# Side-chain swaps in a nanobody against ketosteroid isomerase

This site on ketosteroid isomerase from Niastella yeongjuensis posed a mixed chemical problem. A binder had to cover a loop tryptophan and hydrophobic strand residues while satisfying nearby polar groups that would otherwise bond to water. All structures and outcomes here were computed, and none was tested experimentally.

Target sequence: MLKNQALIKLAYVAFNARNIDAILEVMHPEVKWPMAWGGGYANGHDEVRDYWEKQWKELDPHVTPVGFRERENGTLEVEVAQLVKDLAGNILFDGKVFHVYVINDGLLQRMEIEQ

Starting nanobody: QVQLVESGGGLVQAGGSLRLSCAASGRTVNIFNMGWFRQAPGKEREIVGAINLLFGSTYYADSVRGRVTISRDYAQNTVYLQMNSLKPEDTAVYYCAASRSLIRDEDIRESDFDYWGQGTQVTVSS

Residues were numbered sequentially along each chain, without an antibody numbering scheme. Each mutant was made from the best design so far, called the working design, and compared with it.

## L54I and F55L

In CDR2, binder L54 lay against target Q82 and I113, and its backbone hydrogen-bonded to Q55. Binder F55 contacted target P34, A36, Y51 and I113, with a backbone bond to Y51. The pair of swaps merited a look because it greatly impaired predicted binding. The mutant could not be placed reliably and was dropped. Altered branching or loss of the ring may have spoiled the fit.

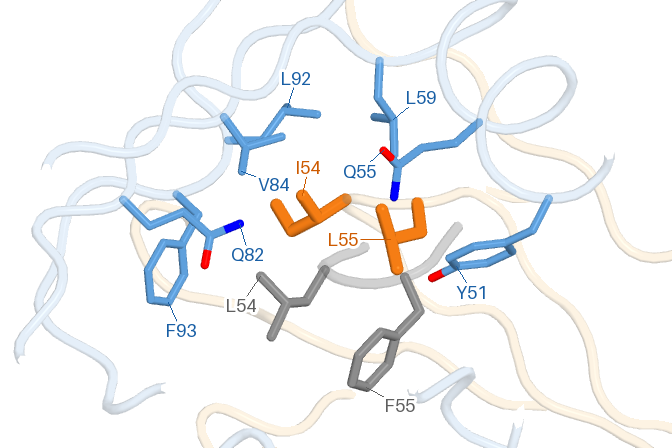
F55L and L54I laid onto the earlier pose, with old side chains gray, new ones orange and target residues, including Y51, Q55 and Q82, blue. Only one of the repeated predictions is pictured each time, with dashes for its possible hydrogen bonds; the discussion ignores those that don't recur across predictions.

## S101R and E106G

In CDR3, binder S101 grazed target Q115, and binder E106 grazed target G38 and G39. Within the binder, these swaps sharply decreased predicted affinity and were not kept. No dependable complex emerged, and such marginal original contacts did not explain the loss.

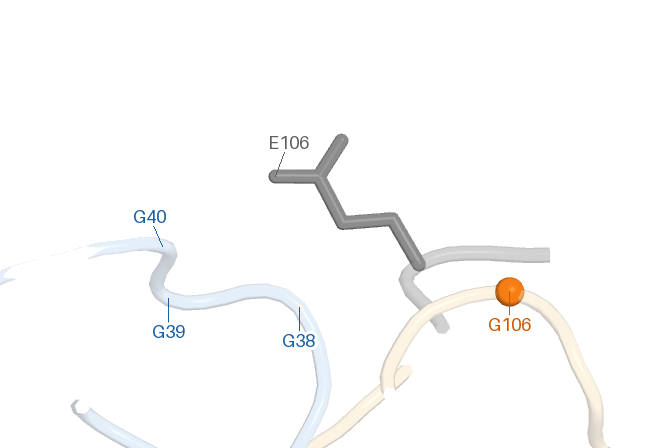
E106G beside target G38, G39 and G40.

## N30G

Binder N30, in CDR1, rested on target F93, hydrogen-bonded to the D94 backbone and paired its main chain with that of L92. After N30G, the binder showed a large predicted loss in affinity relative to the working design, which was retained. The binding geometry was uncertain. Glycine removed a hydrogen-bonding side chain and may also have loosened the loop.

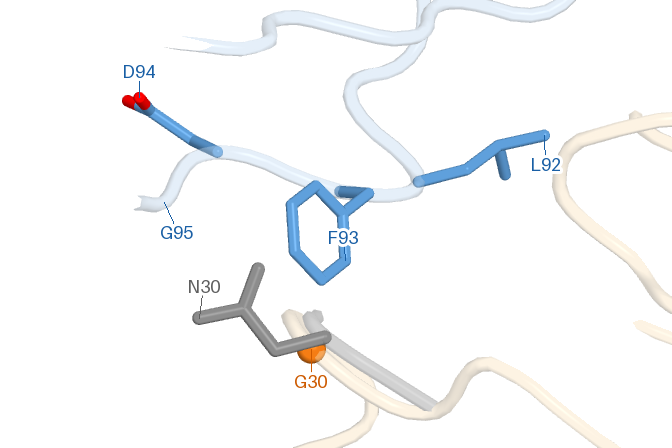
N30G laid onto the earlier pose, near target L92, F93 and D94.

## N33A

Binder N33, also in CDR1, lay against target W37. Judged against the working design, the N33A mutant's predicted hold was looser, and it was set aside. No reliable pose was found, but alanine was plausibly too short to cover its share of the tryptophan.

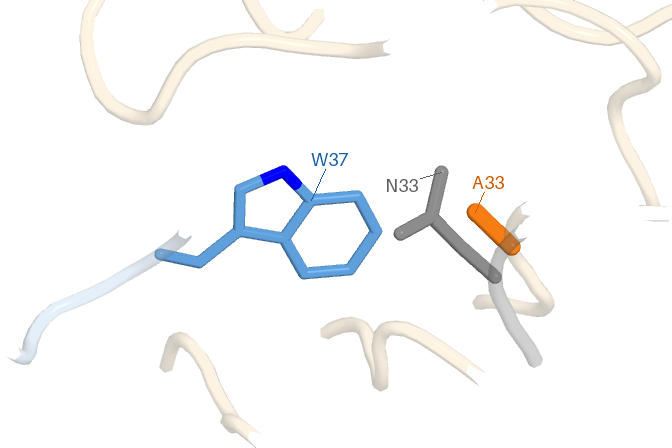
N33A beside target W37.

## N30L and L102V

Binder N30 engaged target L92 through D94. Binder L102, in CDR3, lay along target I113, E114 and Q115, with a backbone bond to Q115. When introduced together, the swaps severely impaired predicted binding and were discarded. The mutant had no trustworthy pose. Leucine's inability to form side-chain hydrogen bonds or valine's shorter reach could have been responsible.

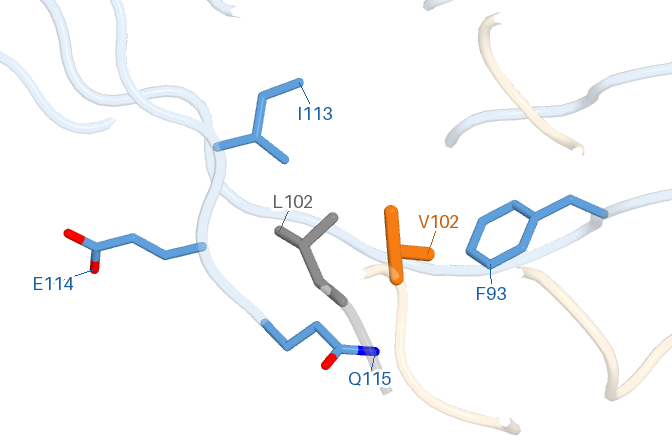
L102V laid onto the earlier pose, near target I113, E114 and Q115.

## L53I and F55Y

In CDR2, binder L53 contacted target L92, while binder F55 sat among target P34, A36, Y51 and I113. This pair deserved attention because it improved predicted binding, and the mutant became the working design.

Binder I53 only brushed target L59 and L92. Binder Y55 met target Q82 and I113, hydrogen-bonded to Q82, and took over from binder L54 the backbone bond to target Q55. Binder S57 gained a backbone bond to target W37. Keeping a ring while adding a hydroxyl may have suited this partly polar patch, although neither swap was tested alone.

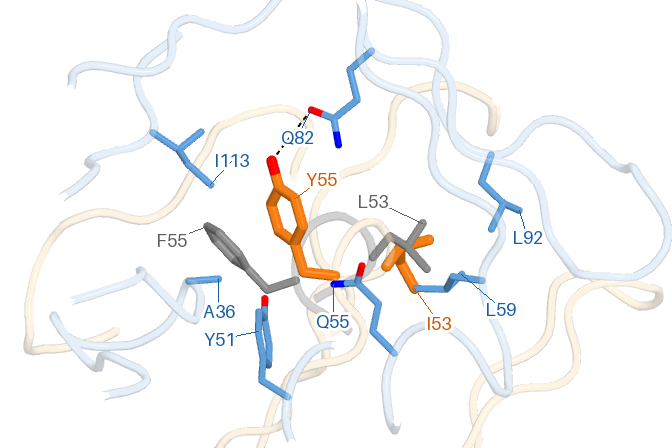
F55Y and L53I among target Q55, Q82, L92 and I113.

## V29K

Binder V29, in CDR1, lightly touched target I91 through D94. Within the binder, V29K left predicted affinity essentially unaltered and was not adopted. The lysine leaned on target I91, and binder R104 gained a salt bridge with target E112. Lysine's hydrocarbon stem may simply have stood in for valine.

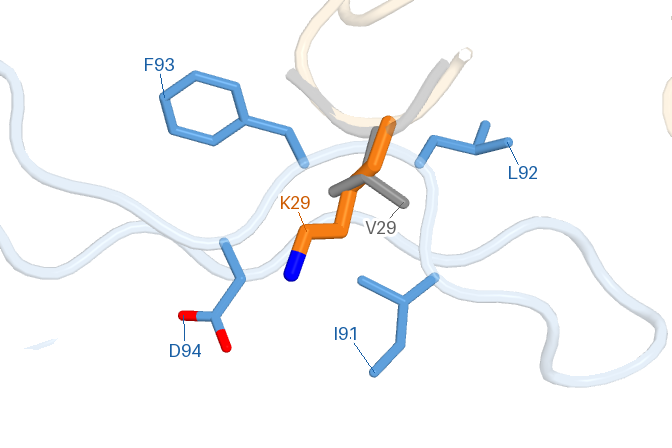
V29K beside target I91, L92, F93 and D94.

## S57L and L102Q

Binder S57, in CDR2, touched target M35, hydrogen-bonded to its backbone and made a main-chain bond to W37. Binder L102 covered target I113 through Q115. After both swaps, predicted affinity fell far below that of the working design, which stood.

Binder L57 contacted target M35, A36 and Y51 without serine's hydrogen bonds, and binder Q102 no longer rested on target E114. Binder F32 and R100 lost interactions with target Q115, and binder Y55 its bond to target Q55. Either polarity reversal could have unsettled the interface.

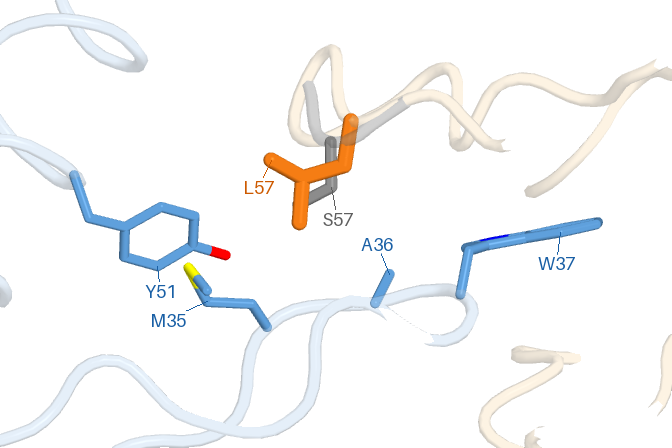
S57L beside target M35, A36, W37 and Y51.

## I53L and S101G

Binder I53 skimmed target L59 and L92, and binder S101 skimmed target Q115. Judged against the working design, this mutant's modelled hold was much looser, and it was dropped. Both new residues stayed peripheral, yet binder Y55 and S57 lost their backbone bonds to target Q55 and W37, respectively. One or both swaps may have acted through loop shape.

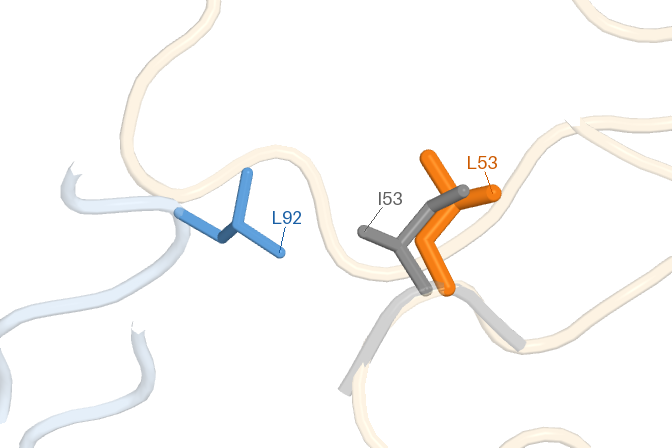
I53L beside target L92.

## S57D

Binder S57 hydrogen-bonded to the target loop at M35 and W37. When introduced alone, S57D greatly improved predicted binding and was carried forward.

The aspartate kept the main-chain bond to target W37, nestled against A36 and Y51, and hydrogen-bonded to both Y51 and the A36 backbone. Binder V29 also settled onto target I91, and binder R104 formed a salt bridge with target E112. A short carboxylate can accept bonds from a backbone amide and a tyrosine hydroxyl at once, which probably explained its fit and which leucine could not have offered.

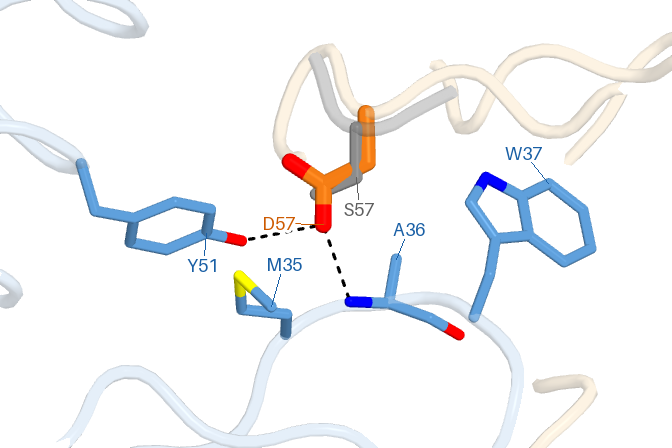
S57D among target M35, A36, W37 and Y51.

## V29K in the D57 background

Binder V29 now rested on target I91. The repeated swap was worth examining because it impaired predicted binding, so valine stayed. Lysine also contacted target I91, leaving the loss unexplained by contacts. The same swap had been neutral earlier, suggesting that its cost depended on the surrounding design.

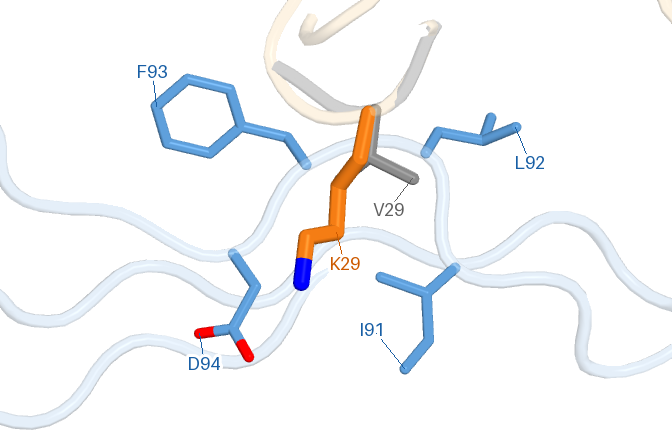
V29K near target I91, L92, F93 and D94.

## N30K and N52S

Binder N30 engaged target L92, F93 and D94, while binder N52, in CDR2, lay against target A36 and W37. Within the binder, these swaps increased predicted affinity, and both entered the working design.

Binder K30 kept only the bond to the target D94 backbone, and binder S52 only the contact with target W37. Binder V29 gained main-chain pairing with target D94. Target A36 gained packing from binder Y55 and a hydrogen bond from binder R104, which gave up their respective polar links to target Q82 and E112. The benefit may have come from reseating the loops, and could not be assigned to either swap.

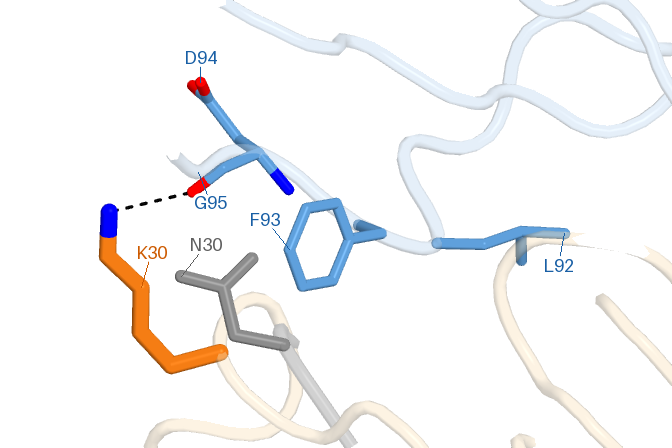
N30K beside target L92, F93, D94 and G95.

## E106D

Binder E106 lay against target G38. After E106D, the binder showed approximate parity in predicted affinity with the working design, and glutamate was retained. The shorter aspartate only grazed target G38 and G39, suggesting that close packing there contributed little.

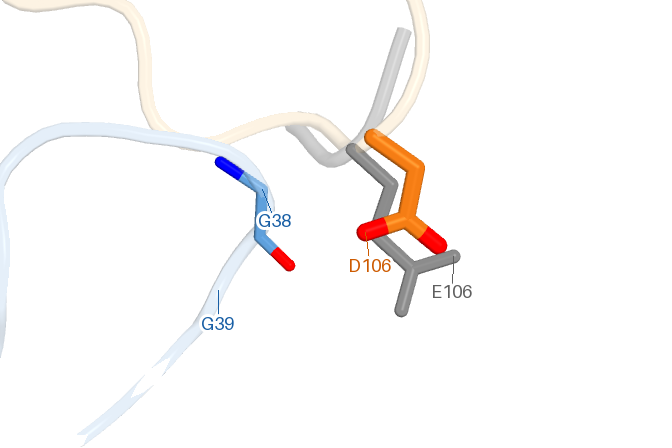
E106D beside target G38 and G39.

## I31L and Y59F

Binder I31, in CDR1, scarcely reached target F93, and binder Y59, in CDR2, lay on target W37. Judged against the working design, the mutant's predicted hold was neither appreciably firmer nor looser, and it was not adopted. Both contacts persisted, so the ring at binder position 59 apparently sufficed without its hydroxyl.

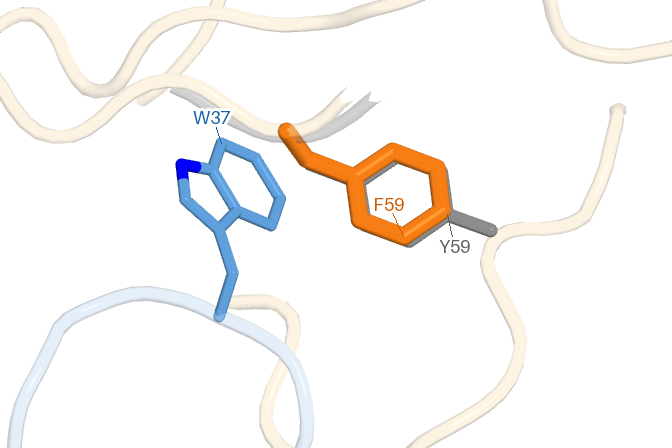
Y59F beside target W37.

## I31V and R104Y

Binder I31 brushed target F93, while binder R104, in CDR3, hydrogen-bonded to the backbone of target M35 and A36. When introduced together, the swaps strongly impaired predicted binding and were rejected.

Binder V31 remained marginal. Binder Y104 contacted target M35, A36 and I113 and paired its main chain with G38, but lacked arginine's bonds. Binder Y55 lost packing against target A36, as did binder framework residue Y74 against target E58. Losing arginine's donors may have hurt, but so may shrinking binder residue 31.

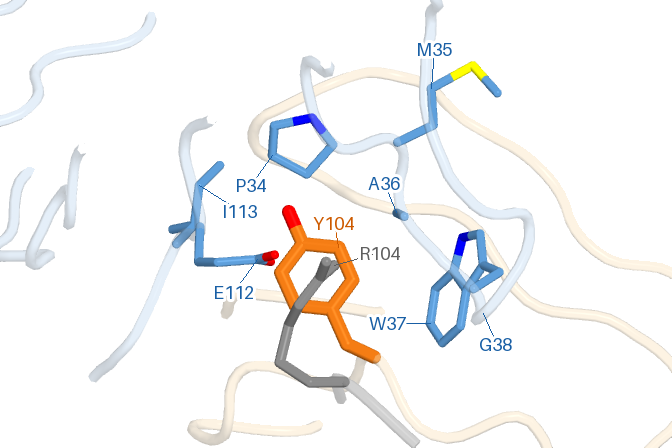
R104Y among target M35, A36, G38 and I113.

## I31A

Binder I31 made only glancing contact with target F93. I31A warranted a look because it greatly impaired predicted binding, and isoleucine was kept.

Alanine still grazed target F93, but binder V29 and K30 lost their bonds to target D94, and binder Y74 its bond to target E58. New salt bridges from binder R72 and R104 to target E58 and E112, respectively, did not compensate. A bulky side chain here probably braced CDR1, consistent with the tolerance of leucine.

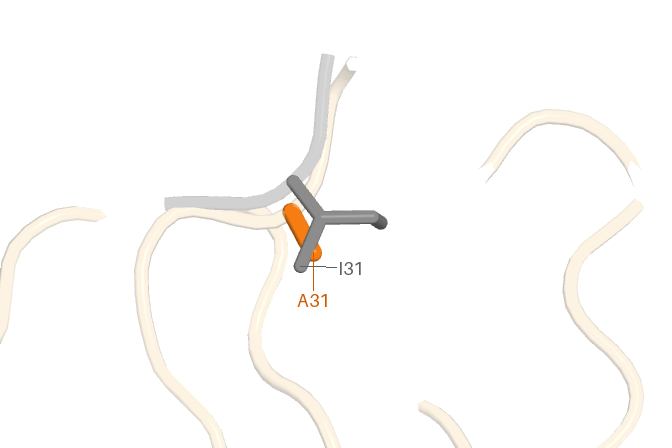
I31A, with no target residue close enough to be drawn.

## The design with N30K, N52S, L53I, F55Y and S57D

The best design overall carried these five swaps. It had a confidently modelled interface and was predicted to bind far better than the starting nanobody.

Final sequence: QVQLVESGGGLVQAGGSLRLSCAASGRTVKIFNMGWFRQAPGKEREIVGAISILYGDTYYADSVRGRVTISRDYAQNTVYLQMNSLKPEDTAVYYCAASRSLIRDEDIRESDFDYWGQGTQVTVSS

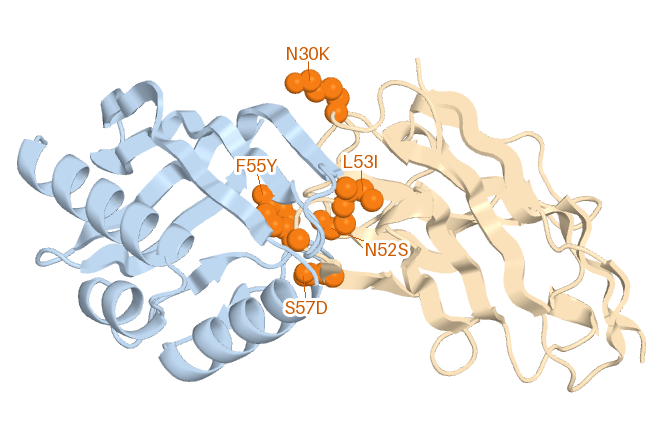
The final complex, with the target pale blue, the binder pale orange and side chains that differ from the start as orange spheres.

The predictions favored a binder that surrounded target W37, here using binder N33, A50, S52, Y59, I103 and I108, and hydrogen-bonded to the adjoining backbone. The clearest preference was for aspartate at binder position 57, a short acceptor facing target A36 and Y51. The favored design also had an aromatic ring at binder position 55, a long donor at 104, a donor at 30 for the target D94 backbone, and binder L102 along target I113 through Q115, although much of that evidence came from paired swaps. Binder F32, I53, L54 and Y74 covered the hydrophobic patch around target L92 and F93.

The predictions disfavored glycine at binder position 30, alanine at 31 or 33 and, once D57 was present, lysine at 29. Both mutants that replaced binder S101 also fared poorly, though each carried another swap. Added salt bridges were no reliable guide. The modelled target instead favored retained hydrophobic cover, polar side chains matched to its backbone, and a large aliphatic residue at binder position 31, even though that residue hardly touched it.